Engineer: The target is an RNA polymerase sigma subunit from Sorangium. Its site is mostly helical, with hydrophobic patches bordered by charged residues, and our binder is an 87-residue minibinder with three helices.

Target sequence: MPTLARFPAEKRSDASLVAGVAAGEREAMAVIWDRYSGLVRGVLYGALGPDTSLEDLVQEVFLSLIQGAARIQDGQALRGYLATIAARQGALEIRKRKIRRWVGLSPSGELPERALERVDFEHREVLRALHRVLDRLSTRRRMAFVLRHVQGLDMLETAAALGVSESTLRRELESARELLRKAREPALQEFLSQREGLWP

Starting binder: DRRRRRRRRRRRLLENYERRQSRVRENIRENSGSMSEAELAVILIINAMIAYYGWRGADNDDDDSEFDRNYRRFQRRYDRRFGRRRR

Analyst: All the structures and outcomes here are computed from models of the interface rather than measured.

Engineer: What does E39F, in the binder's second helix, do?

Analyst: It underperforms the starting design in silico. The binder's Glu39 lies against the target's Arg177 and Leu180, forming a salt bridge with the arginine. Phenylalanine keeps those neighbors and reaches the target's Phe145 and His149, but cannot pair with a charge. Binder Arg20 also loses its hydrogen bond to target Gln151, so the polar losses may outweigh the added packing here. The start remains the baseline.

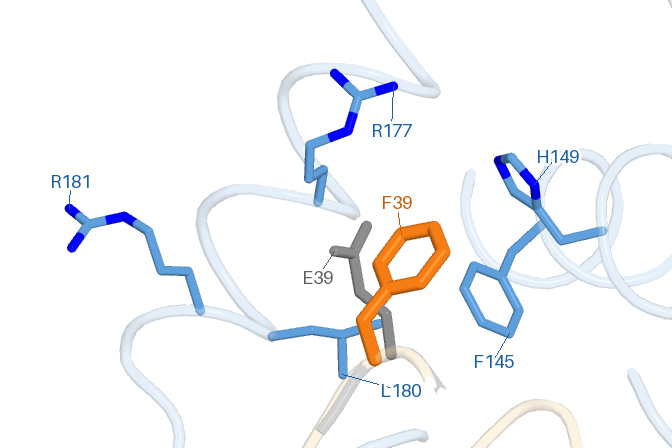
E39F, with the old side chain gray, the new one orange, and target Phe145, His149, Arg177 and Leu180 blue. Here and below, any dashes link polar atoms that lie close in one sampled model; the description keeps to bonds found in a majority of the models.

Engineer: And F67M, in the third helix?

Analyst: Predicted binding is about the same, so the baseline stays. Binder Phe67 rests on target Trp33, whereas methionine only grazes Trp33, Asp34 and Ser37. That ring contact seems dispensable.

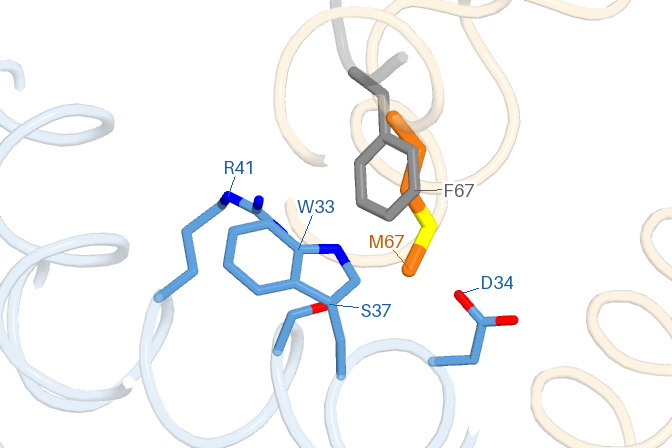
F67M beside target Trp33, Asp34 and Ser37.

Engineer: What about L13Y, in the first helix?

Analyst: This mutant is expected to be a stronger binder and becomes the baseline. Binder Leu13 touches target Asp34, while tyrosine finds no lasting partner, so local contacts don't explain the gain. Elsewhere, binder Val24 meets target Val150, and binder Ile50 and Tyr53 meet target Tyr45, though some hydrogen bonds disappear.

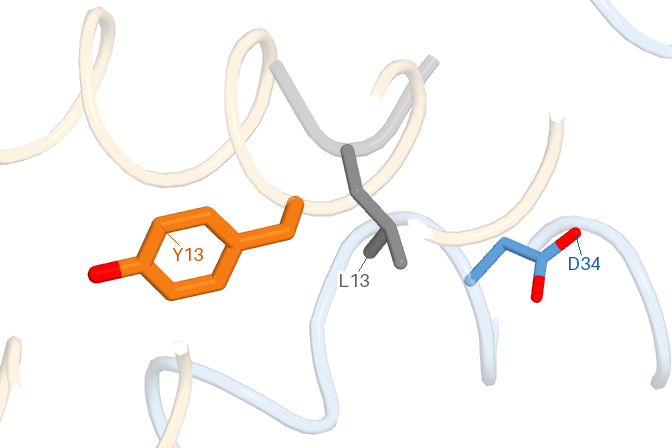
L13Y with target Asp34.

Engineer: Suppose we combine E39F with N70S, in the third helix.

Analyst: The pair outperforms the baseline in silico, and both changes carry forward. Binder Phe39 again gives up the salt bridge, lying among target Phe145, His149, Arg177 and Leu180. The smaller Ser70 retains Asn70's hydrogen bonds to the target's Glu55 and Gln59 side chains but no longer reaches Trp33. Since E39F alone loses ground on the starting design, its value may depend on context; we cannot separate the serine's share.

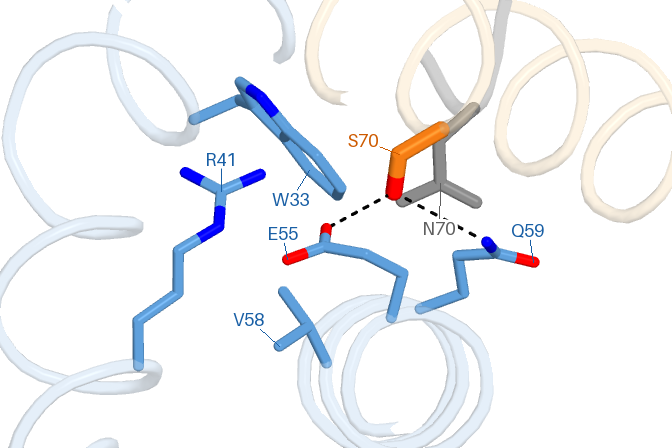
N70S near target Trp33, Glu55 and Gln59.

Engineer: How does Q21E fare in the first helix?

Analyst: It is expected to be a weaker binder and is dropped. Binder Gln21 has no steady partner. Glutamate touches target Trp199, while binder Met49 loses contact with target Pro50. A negative charge beside that largely nonpolar ring may cost more than the packing returns.

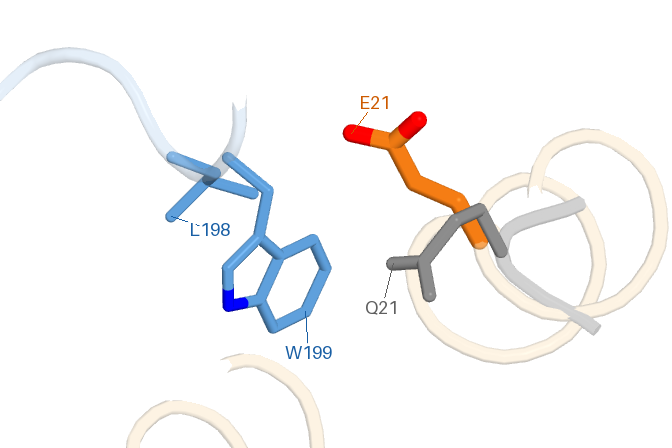
Q21E with target Leu198 and Trp199.

Engineer: What happens with I45A and I46L, midway along the second helix?

Analyst: Together they outperform in silico, giving a new baseline. Binder Ile45 contacts target Val126 and Phe191; the smaller alanine contacts Leu130 instead. At binder position 46, leucine keeps the target's Leu130 and Val150 and exchanges Leu134 for Gly46. Farther off, binder Arg12 regains a salt bridge to target Asp34, and binder Arg23 hydrogen-bonds to the backbone of target Gln151. Less bulk and different branching may seat the helix better, but neither change is isolated.

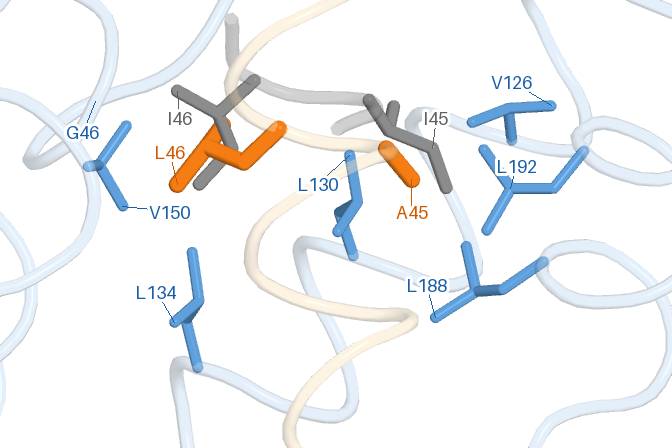
I45A and I46L among target Gly46, Val126, Leu130, Leu134 and Val150.

Engineer: Just along that helix, what about N47T with A48E?

Analyst: That mutant underperforms in silico and is set aside. Binder residue 47 only brushes target Val150, as asparagine or threonine. Binder Glu48 keeps alanine's contact with target Phe191 and adds a salt bridge to Arg195. The bridge may not repay the cost of drawing a carboxylate out of water beside an aromatic ring.

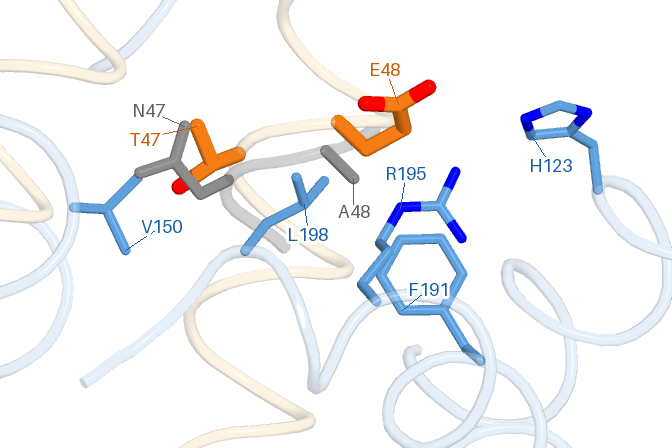
N47T and A48E with target Val150, Phe191 and Arg195.

Engineer: And N16Q, in the first helix, with F67H?

Analyst: The prediction is essentially unchanged, and neither is kept. Binder Asn16 skims target Asp34 and Arg35, while the longer glutamine hydrogen-bonds to the backbone of Asp34 and Gly38. In this baseline, binder Phe67 lies against target Arg41 and Glu55; histidine keeps Arg41 and hydrogen-bonds to it.

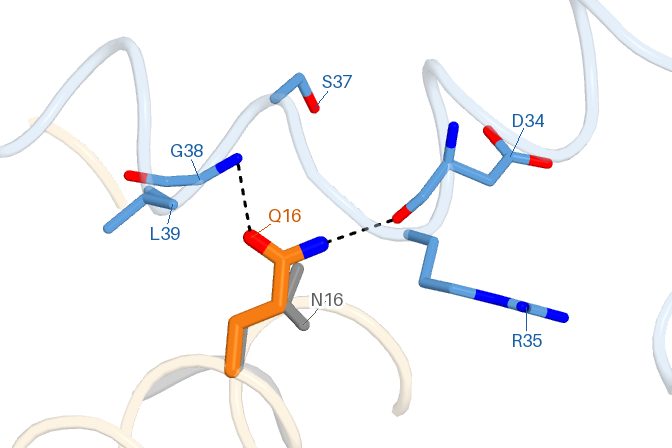
N16Q near target Asp34, Arg35 and Gly38.

Engineer: What does N16Q do alone?

Analyst: It too comes out level in silico, leaving the baseline in place. The same bonds form to the target's backbone, perhaps merely replacing bonds that these groups otherwise make with water.

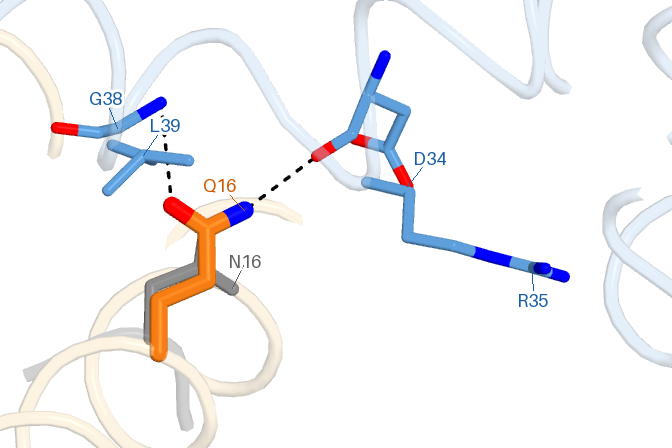
N16Q with target Asp34, Arg35, Gly38 and Leu39.

Engineer: How about Y13L together with Q21E?

Analyst: This is expected to be a far weaker binder, so both are discarded. Neither residue at binder position 13 holds a steady target contact. Glu21, unlike glutamine, presses against target Trp199 and hydrogen-bonds to it, but the binder loses Arg23's bond to target Gln151 and some packing at target Arg177 and Arg181. The direction fits the earlier single changes, though contacts don't clearly explain the size.

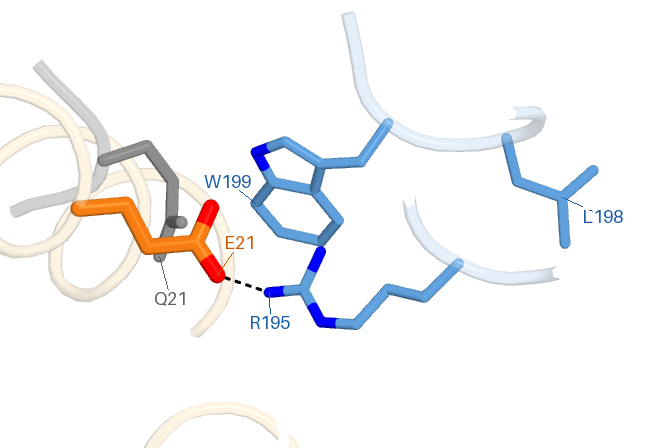
Q21E beside target Arg195, Leu198 and Trp199.

Engineer: What does R86F do, near the binder's C-terminus?

Analyst: It makes little predicted difference and isn't adopted. Binder Arg86 grazes target Val21, Ala23 and Gly24. Phenylalanine settles on Gly24, which offers little surface, and binder Asp79 loses its salt bridge to target Arg26. Those effects may cancel.

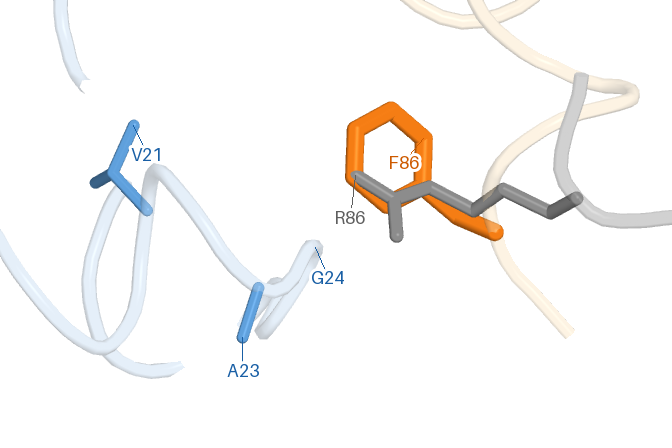
R86F near target Val21, Ala23 and Gly24.

Engineer: And L46S with Y52A, both in the second helix?

Analyst: The mutant underperforms by a wide margin in silico, and the baseline stands. Binder Leu46 touches target Gly46, Leu130 and Val150, whereas serine retains only Val150. Binder Tyr52 leans on target His123, which alanine no longer holds. Lost packing and a hydroxyl in hydrophobic surroundings probably hurt, despite new polar contacts elsewhere, but each change's share is unknown.

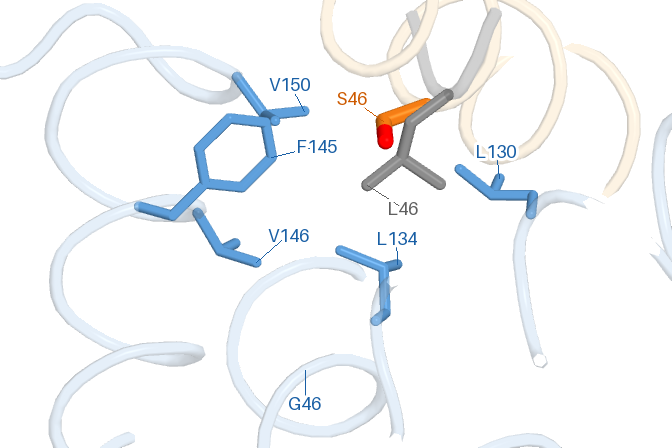
L46S among target Gly46, Leu130 and Val150.

Engineer: What comes of I43L, in the second helix, plus F67Y?

Analyst: A weaker binder is expected, so neither carries forward. Leucine at binder position 43 keeps isoleucine's partners, target Phe145 and His149. At position 67, tyrosine leaves the target's Arg41 and Glu55 for Trp33 and a hydrogen bond to Asp34. Binder Tyr53 and Arg23 lose their hydrogen bonds to target Glu55 and Gln151, respectively. Either change could drive that rearrangement.

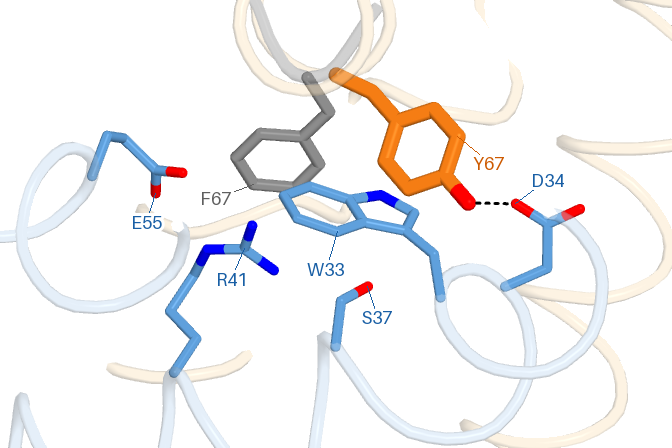
F67Y with target Trp33, Asp34, Arg41 and Glu55.

Engineer: How does A48E do by itself?

Analyst: It underperforms in silico, so Ala48 stays. Glutamate again keeps the contact with target Phe191 and pairs with Arg195, while binder Val42, Leu44 and Met49 lose hydrophobic contacts. It is thus unfavorable without N47T, perhaps because its size and charge disturb the neighboring packing.

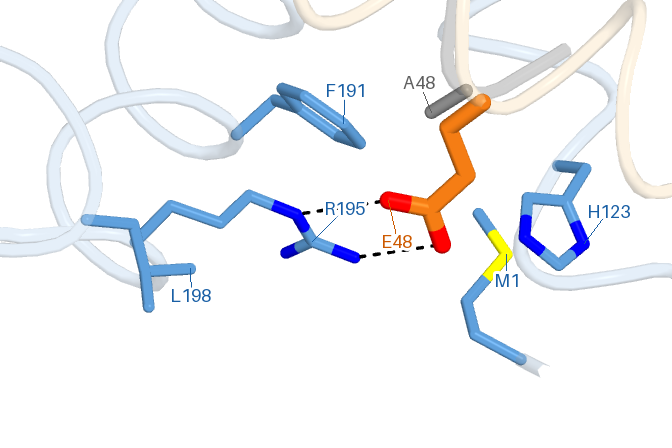
A48E beside target Phe191 and Arg195.

Engineer: What about R23L, in the first helix, with F67W?

Analyst: That combination is expected to be a weaker binder and is left behind. Leucine at binder position 23 still touches target Gly152 and removes a like-charge encounter with Arg79, but it cannot make arginine's hydrogen bond to the Gln151 backbone. Binder Trp67 keeps phenylalanine's partners, target Arg41 and Glu55.

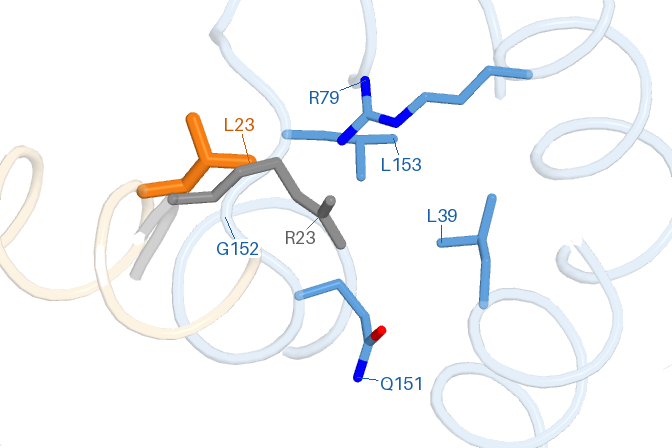
R23L near target Arg79, Gln151 and Gly152.

Engineer: And F67W alone?

Analyst: It roughly matches the baseline in silico and isn't retained. The larger ring lies against target Arg41 and Glu55, as phenylalanine does. This points to R23L as the liability in the preceding pair, plausibly through the lost hydrogen bond.

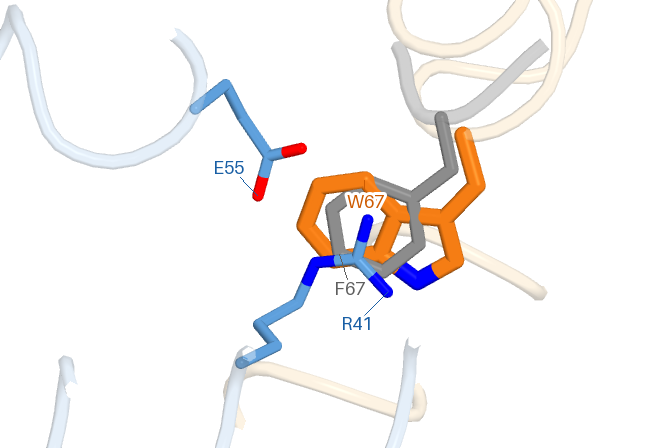
F67W with target Arg41 and Glu55.

Engineer: Which design is best overall?

Analyst: The one carrying L13Y, E39F, I45A, I46L and N70S. It is expected to be a far stronger binder than the start, and its interface is predicted with confidence.

Final binder: DRRRRRRRRRRRYLENYERRQSRVRENIRENSGSMSEAFLAVILALNAMIAYYGWRGADNDDDDSEFDRSYRRFQRRYDRRFGRRRR

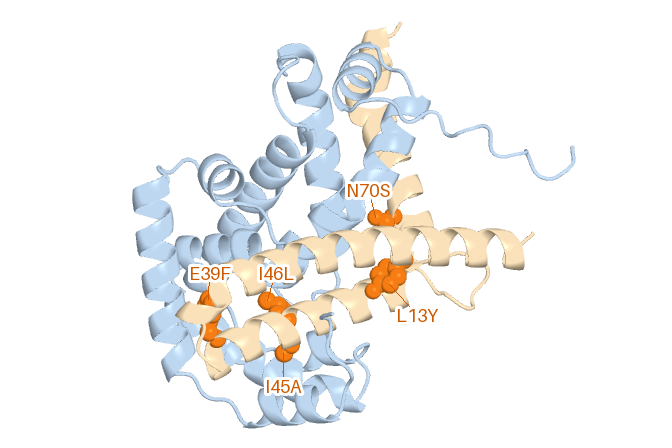
The final complex, with the target pale blue, the binder pale orange and the side chains that differ from the start as orange spheres.

Engineer: So what does this target want from a binder?

Analyst: The predictions favor a hydrophobic face on the second helix. Binder Phe39, Val42 and Ile43 gather around target Phe145, while Ala45, Leu46 and Met49 cover the region around target Val126 and Leu130. Fit seems to matter more than bulk: the favored combination has small residues at 45 and 48, leucine at 46, and tyrosines at 52 and 53 against target His123 and Tyr45.

On the third helix, binder Tyr71, Phe74, Tyr78 and Phe82 cover the patch around target Met29, Trp33 and Ile66, while binder Arg77 and Arg81 pair with target Glu60, although no mutant probes these. Binder Ser70 supplies hydrogen bonds to target Glu55 and Gln59. On the first helix, the models prefer arginine at 23, neutral glutamine at 21 and, for unclear reasons, tyrosine at 13. Binder positions 16, 67 and 86 tolerate some substitution without benefit.

The predictions disfavor glutamate at binder positions 21 and 48, leucine at 23, and shrinking 46 and 52 together. An added hydrogen bond or salt bridge is no guarantee of stronger predicted binding, so weigh each against what the rest of the interface loses.